A phenylalanine on one helix of the target, a bacterial DUF982 domain-containing protein, offered its ring to the nanobody studied here. Beside it lay more hydrophobic surface and, farther out, a border of acidic side chains. All structures were models, and computation rather than experiment decided whether each mutation strengthened binding, weakened it or left it alone.

Target sequence: MDRLQFEVPVRIAPAPGLPVEEIYSVEQALDFLQNWPARRQGKIHEAAFNACFGATVDVVKTEDACRAFMTFCRVSGLLAKDMMVPGKRGGEARGLRI

Starting nanobody: QVQLQESGGGLVQAGGSLRLSCAASGNVSNIYIMGWYRQAPGKERELVAGIAFQGRTLYADSVKGRFTISRDNAKNTVYLQMNSLKPEDTAVYYCAVLQRSPGGLYSLDKYWGQGTQVTVSS

A model of the two together, with the target as the first chain:
């Protein structure tokens, strides 16, 4: 597999009525993040961008960049229904609050 | 293909400064990230600094506050200003570029320069 490919693509639902998008790699994640509206680029967006950038330059593992990107997508309400997994600590999942 | 030419290395006393340059030539379309890595004898190559096309930067903790990366997109050139140099900064410094792969959704093609020696004496 390519070094920057995600093991499982991140599926996002960017708006009602638009098709689900699949993000397969760090490069695609960086493209999505850099096109995100500047007014909505907070700390979680910055963390995801830095993790994905770090993966391209070999200081972050691709799986950690994917996790940071998924966190950004979850917080932003972007995750498609099948990507919403019950809590990472073994509890039931709740939507993240901003 | 992308060809990379580094310059600006040399011998300098501790506390001194050097400025490295690296010019990209050949097929230079879609260069996404440019960066500097270094490798000291017996150590693995490590990132020093990277800069994205939009200007966002990333630095190794060991060089933050001392080194500054910049790029000139019109010249396809990346620079590393190295201040307050220490003997542990002694290494071969490599320029790298990450270019978008035609038709590839999953990868950036990485190209390396031949390296330039930086030696910091105490």
């Amino acid at each position: 597999m390519d070094r920057l490919q995600f093991e499982v693509p991140v599926r996002i639902a960017p708006a009602p009525g638009l098709p689900v998008e699949e993000i397969y790699s760090v490069e695609q994640a960086l493209d999505f993040l850099q096109n995100w509206p500047a007014r909505r680029q907070g700390k979680i967006h910055e963390a995801a961008f830095n993790a994905c950038f770090g993966a391209t330059v070999d200081v972050v593992k691709t799986e950690d960049a994917c996790r940071a990107f998924m966190t950004f997508c979850r917080v932003s309400g972007l995750l498609a229904k099948d990507m919403m997994v019950p809590g990472k600590r073994g509890g039931e999942a709740r939507g993240l609050r901003i | 293909q992308v060809q990379l030419q580094e310059s600006g290395g040399g011998l300098v006393q501790a506390g001194g400064s050097l400025r490295l340059s690296c010019a990209a030539s050949g097929n230079v379309s879609n260069i996404y990230i440019m960066g500097w890595y270094r490798q000291a004898p017996g150590k693995e190559r490590e990132l020093v600094a990277g800069i994205a096309f939009q200007g966002r930067t990333l630095y190794a903790d060991s060089v933050k506050g001392r080194f500054t990366i910049s790029r000139d997109n019109a010249k396809n050139t990346v620079y590393l200003q190295m201040n307050s140099l220490k003997p542990e900064d002694t290494a071969v410094y490599y320029c790298a570029v990450l270019q978008r792969s035609p038709g590839g959704l999953y990868s950036l093609d990485k190209y390396w320069g031949q390296g330039t020696q930086v030696t910091v004496s105490s």

Residues are numbered sequentially along each chain, without an antibody numbering scheme. That phenylalanine was target Phe53, and the nanobody met it with Ile33 from CDR1 and with Ala52 and Leu58 from CDR2. Framework Leu47 rested on target Val57 and Val59, while CDR3 reached toward target Asp2, Glu27, Asp31 and Asp58. Each variant was made from the running best and compared with it.

The first variant, K110R, altered a CDR3 lysine that formed a salt bridge with target Asp58 while lying near the like charge of target Arg3. Predicted affinity rose, and this became the running best. The arginine kept both relationships. Elsewhere, binder Leu105 gained contact with target Gln28, and binder Ser107 lost its hydrogen bond to target Asp2. A guanidinium group spreads its charge and offers more hydrogen-bond donors than an amine, which may have suited the carboxylate better, although the contacts alone did not explain the gain.

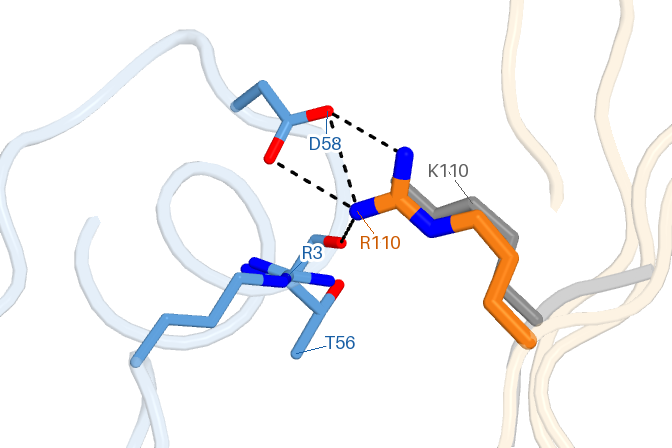
K110R beside target Arg3, Thr56 and Asp58, with the old side chain in gray, the new one in orange and target residues in blue. Only one of the repeated predictions is pictured each time, with dashes for its possible hydrogen bonds; the description keeps to bonds found in a majority of the models.

L98T changed a CDR3 leucine that lay against target Thr56. The result was a fall in predicted affinity. Threonine only grazed Thr56, and binder Leu108 lost its contact with that residue too. Binder Tyr106 left target Gln5, while the backbone of binder Leu105 gained a hydrogen bond to target Gln28. The shorter side chain probably lacked the reach to fill this part of the interface.

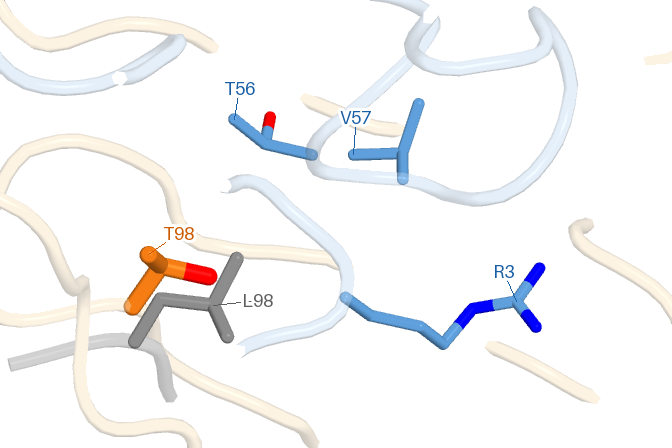
L98T with target Arg3, Thr56 and Val57.

In CDR2, A52F replaced an alanine whose methyl group touched target Phe53. Predicted affinity rose, and the mutation joined K110R in the running best. The new ring kept that contact and extended to target Leu30, Gln34 and Phe49. Binder Tyr32 also settled against target Glu27, while binder Tyr106 lost contact with target Gln5. Alanine had apparently left room between the target's helical side chains, and an aromatic ring could fill it and bury more nonpolar surface.

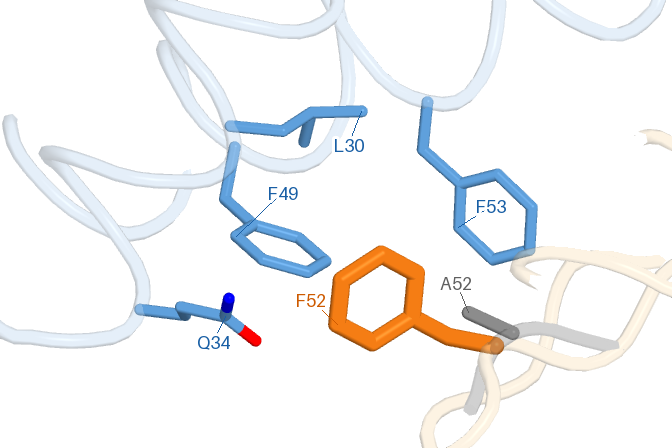
A52F among target Leu30, Gln34, Phe49 and Phe53.

L98V returned to the binder leucine resting on target Thr56. Here predicted affinity fell steeply. Valine scarcely reached Thr56, and binder Leu47 lost target Val59, although binder Arg56 found a hydrogen bond to target Gln41. Valine is nonpolar but about the size of threonine, so insufficient length seemed a likelier shared fault than polarity.

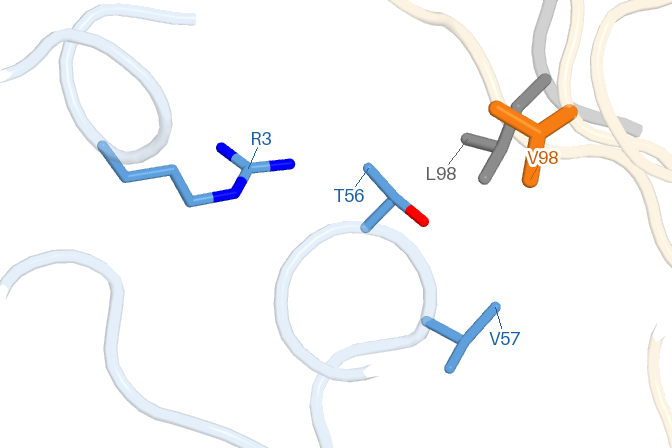
L98V with target Arg3, Thr56 and Val57.

L98I exchanged the same leucine, still against target Thr56, for its isomer. Predicted affinity fell. Isoleucine maintained the contact, and binder Ile33 gained one with target Val57, but binder Leu108 came away from target Leu4 and Thr56, and binder Tyr32 lost a hydrogen bond to target Asp31. Like threonine and valine, isoleucine branches at the beta carbon. Bulk so close to the backbone may have disturbed the way CDR3 sat on the target.

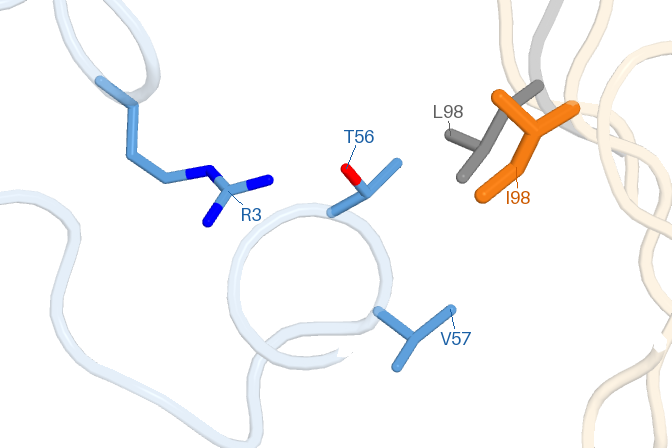
L98I with target Arg3, Thr56 and Val57.

F53N altered the binder's own Phe53, a CDR2 residue that had no consistent contact with the target in this design. A large fall in predicted affinity followed. Asparagine made no consistent contact either, so the interface offered no direct explanation. The ring may have helped to shape CDR2 or support its neighbors.

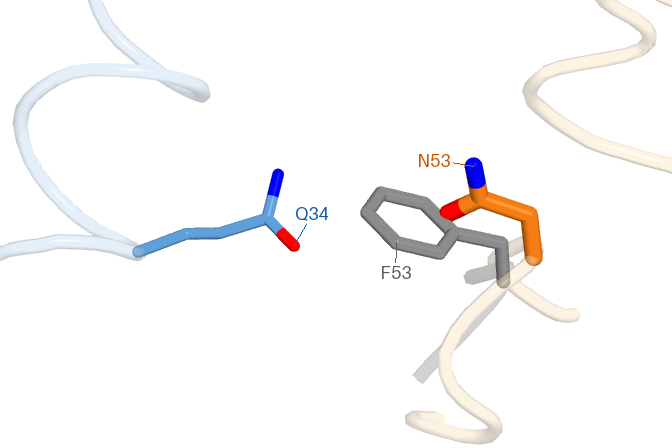
F53N near target Gln34.

T57V replaced a CDR2 threonine that only brushed target Phe53. Predicted affinity was essentially unchanged, and the threonine was retained. Valine made the same marginal contact. Exchanging a hydroxyl for a methyl group preserves shape, and it probably mattered little at a position so lightly engaged.

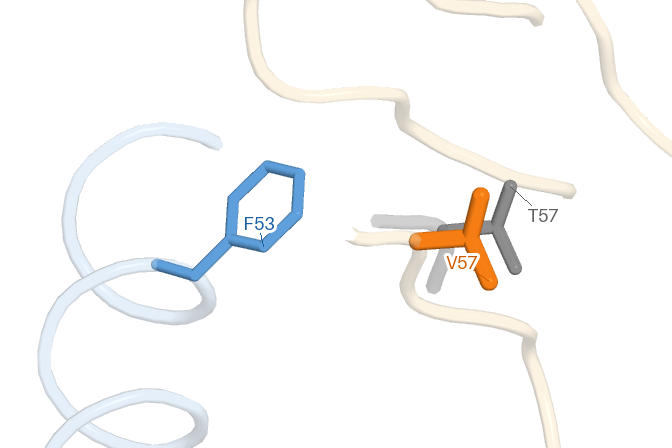
T57V near target Phe53.

R110P changed the binder arginine that paired with target Asp58 and lay close to target Arg3. Predicted affinity fell sharply. The salt bridge disappeared, leaving proline in faint contact with Arg3. Relief from the neighboring positive charge evidently did not compensate. Proline also restricts the backbone and lacks an amide hydrogen, so a strained CDR3 may have added to the cost.

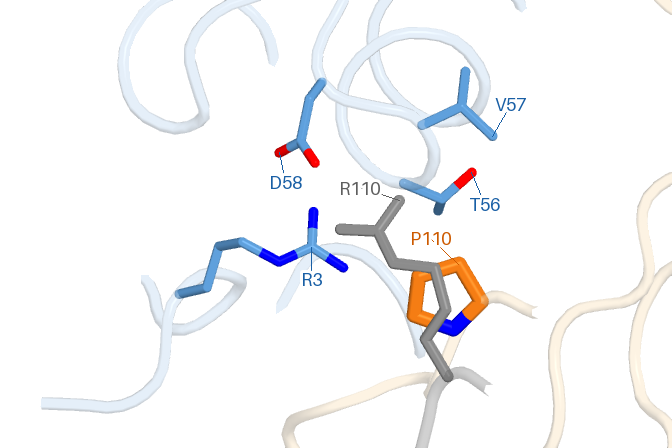
R110P with target Arg3, Thr56, Val57 and Asp58.

L58V shortened a CDR2 leucine that lay against target Phe53. The fall in predicted affinity was large. Valine contacted target Phe49 instead, which suggested that the binder sat differently on the helix. Leucine's extra length was probably needed to cover the Phe53 ring, and a different hydrophobic contact was no substitute.

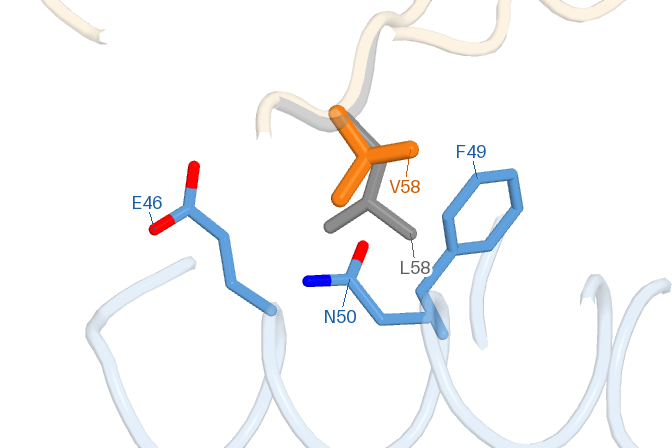
L58V with target Glu46, Phe49 and Asn50, the old binder laid onto the new pose.

S107F put a ring in place of a CDR3 serine that was only in slight contact with target Asp2 and Glu27. Predicted affinity fell. Phenylalanine engaged those residues no more closely than serine had. The contacts left the loss unexplained, though a nonpolar ring had little to gain between acidic side chains.

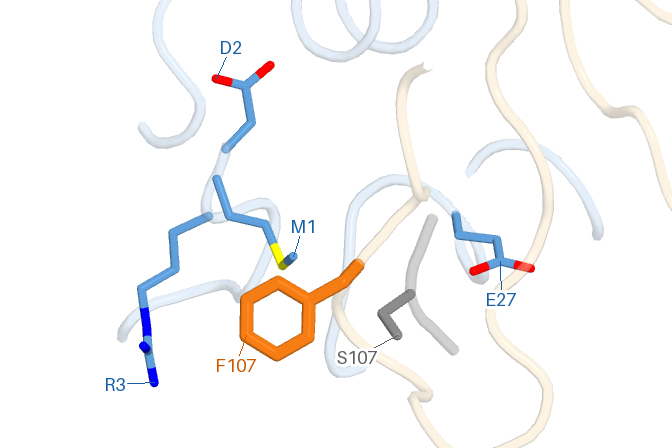
S107F with target Met1, Asp2, Arg3 and Glu27.

L98R introduced a charge in place of the binder leucine touching target Thr56. Predicted affinity rose, and the running best now carried L98R with K110R and A52F. Arginine lay along target Leu4 and Thr56, donated a hydrogen bond to the Thr56 backbone and formed a salt bridge with target Asp2. Around it, binder Ser101 gained hydrogen bonds to target Glu27, binder Leu58 reached target Val59, and binder Arg110 was no longer close to target Arg3. Binder Tyr32 lost contact with Glu27. The position appeared to reward length without beta branching: arginine's aliphatic stem could do the work of leucine while its tip reached polar partners.

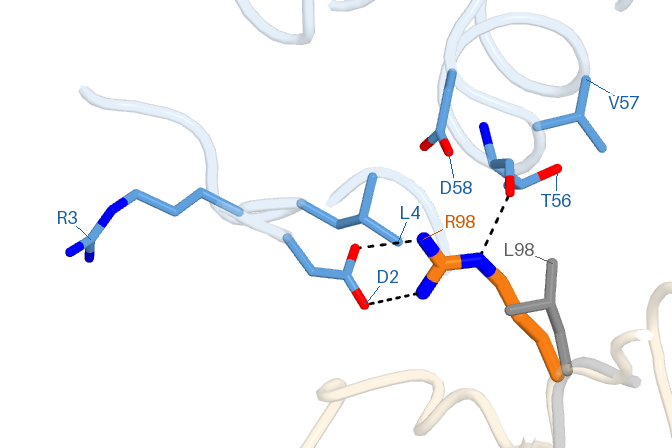
L98R with target Asp2, Arg3, Leu4, Thr56, Val57 and Asp58.

G50I added a side chain to a CDR2 glycine that lay just within reach of target Phe53 and Val57. Predicted affinity fell steeply. The variant could not be placed reliably on the target, so no new contacts could be assigned. Glycine had probably allowed the two surfaces to approach closely, leaving no space for isoleucine.

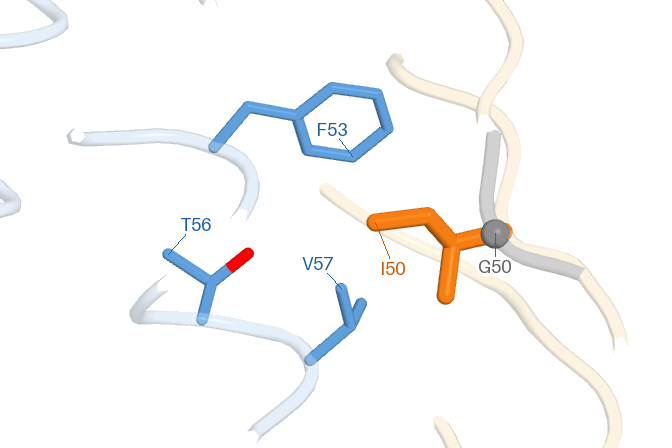
G50I with target Phe53, Thr56 and Val57, the variant laid onto the earlier design's pose.

F53H revisited binder Phe53, which in the running best now leaned on target Gln34. Predicted affinity held steady, and phenylalanine stayed. Histidine formed a hydrogen bond to Gln34, while binder Leu58 lost target Val59 and binder Ser101 lost its bonds to target Glu27. Tolerance of histidine but not asparagine hinted that a flat ring mattered here, although the two mutations were made in different backgrounds.

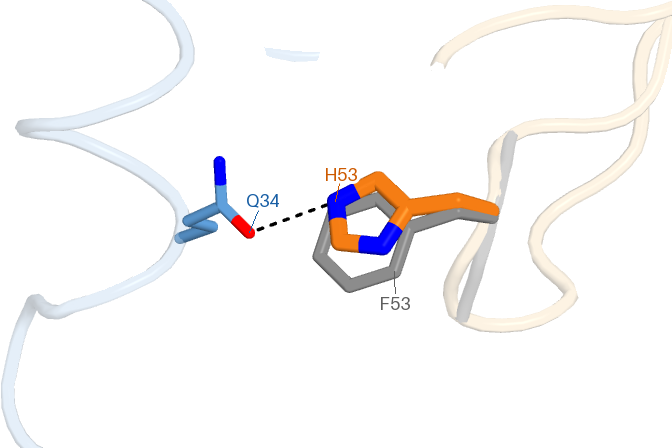
F53H beside target Gln34.

In CDR1, Y32E replaced a tyrosine that touched target Leu30 and hydrogen-bonded to the side chain and backbone of target Asp31. There was no appreciable change in predicted affinity, and the mutation was not kept. Glutamate merely skimmed target Gln34. Binder Arg100 lost its salt bridge to Asp31 but bonded to the backbone of target Glu27. Binder Tyr37 gained a hydrogen bond to target Asp58, while binder Gln54 and Ser101 each lost one. These rearrangements may have roughly cancelled.

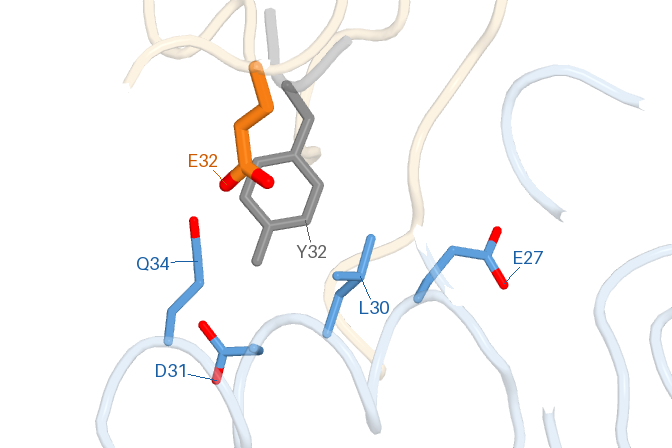
Y32E with target Glu27, Leu30, Asp31 and Gln34.

Y32H put a smaller ring in place of the same tyrosine, with its contacts to target Leu30 and Asp31. Predicted affinity stayed level, leaving the running best as it was. Histidine hydrogen-bonded to target Glu27 instead. Binder Tyr37 again bonded to target Asp58, and binder Gln54 and Ser101 lost their bonds to target Gln34 and Glu27. With two such different replacements tolerated, the tyrosine's contacts seemed interchangeable with others.

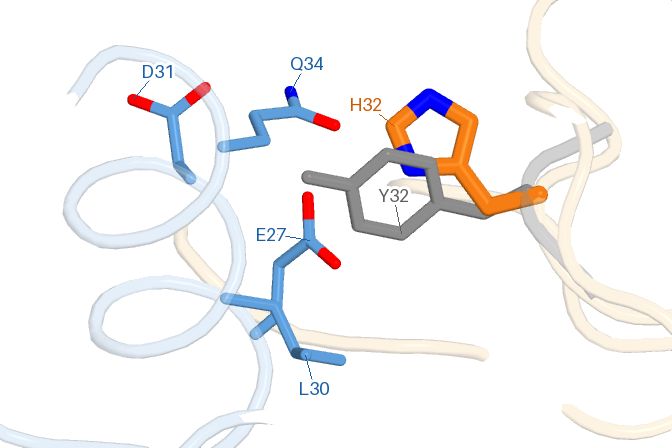
Y32H with target Glu27, Leu30, Asp31 and Gln34.

R100L removed the charge from a CDR3 arginine that formed a salt bridge with target Asp31. Predicted affinity remained about the same, and arginine was retained. The pose shifted, bringing leucine against target Glu27 and against Leu96 and Ile98 at the target's C-terminus. Binder Tyr32 left target Leu30 and Asp31 for those same terminal residues. New nonpolar contacts may have offset the lost ion pair, but the altered pose made this a poor test of the salt bridge itself.

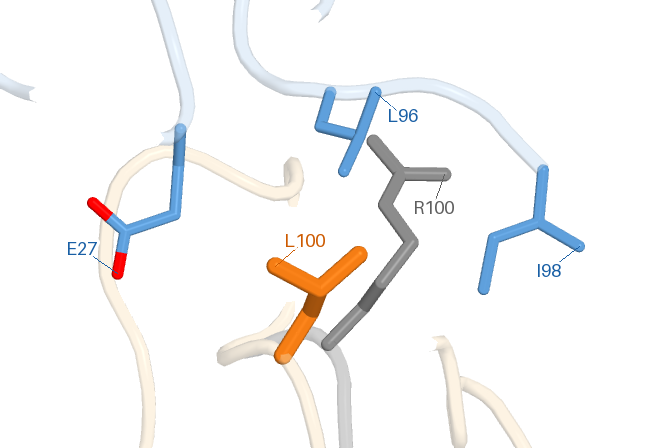
R100L with target Glu27, Leu96 and Ile98, the old binder laid onto the new pose.

The best design overall carried A52F, L98R and K110R. Its predicted affinity was far above that of the starting nanobody, and its interface was modelled with confidence.

Final nanobody: QVQLQESGGGLVQAGGSLRLSCAASGNVSNIYIMGWYRQAPGKERELVAGIFFQGRTLYADSVKGRFTISRDNAKNTVYLQMNSLKPEDTAVYYCAVRQRSPGGLYSLDRYWGQGTQVTVSS

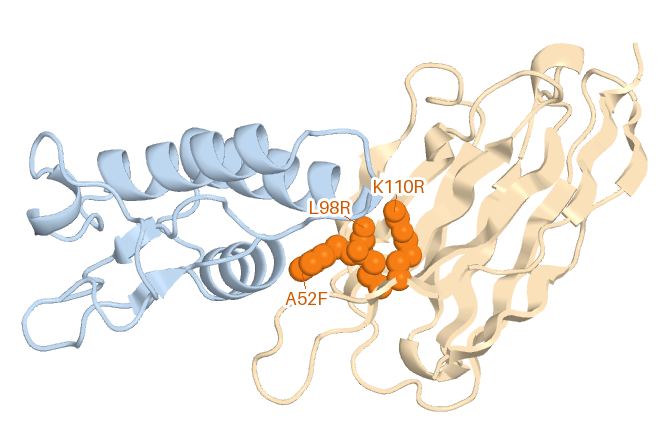
The whole final complex, with the target in pale blue, the binder in pale orange and the side chains that differ from the start as orange spheres.

For this target, the predictions favored a closely fitted hydrophobic center flanked by long, positively charged side chains. At the center they favored an aromatic ring at binder position 52, spanning target Leu30, Gln34, Phe49 and Phe53, together with leucine at 58 against target Phe53, glycine at 50 and a ring at binder 53. Binder Ile33 and Leu47 completed this surface but were never varied. At the border they favored arginine at binder 98, lying along target Leu4 and Thr56 to reach Asp2, and arginine at binder 110, paired with target Asp58. Binder positions 32, 57 and 100 accepted the replacements tried, with no predicted gain. The models argued against beta-branched residues at binder 98, a shortened side chain at 58, bulk at 50, asparagine at 53, phenylalanine at 107 and proline at 110.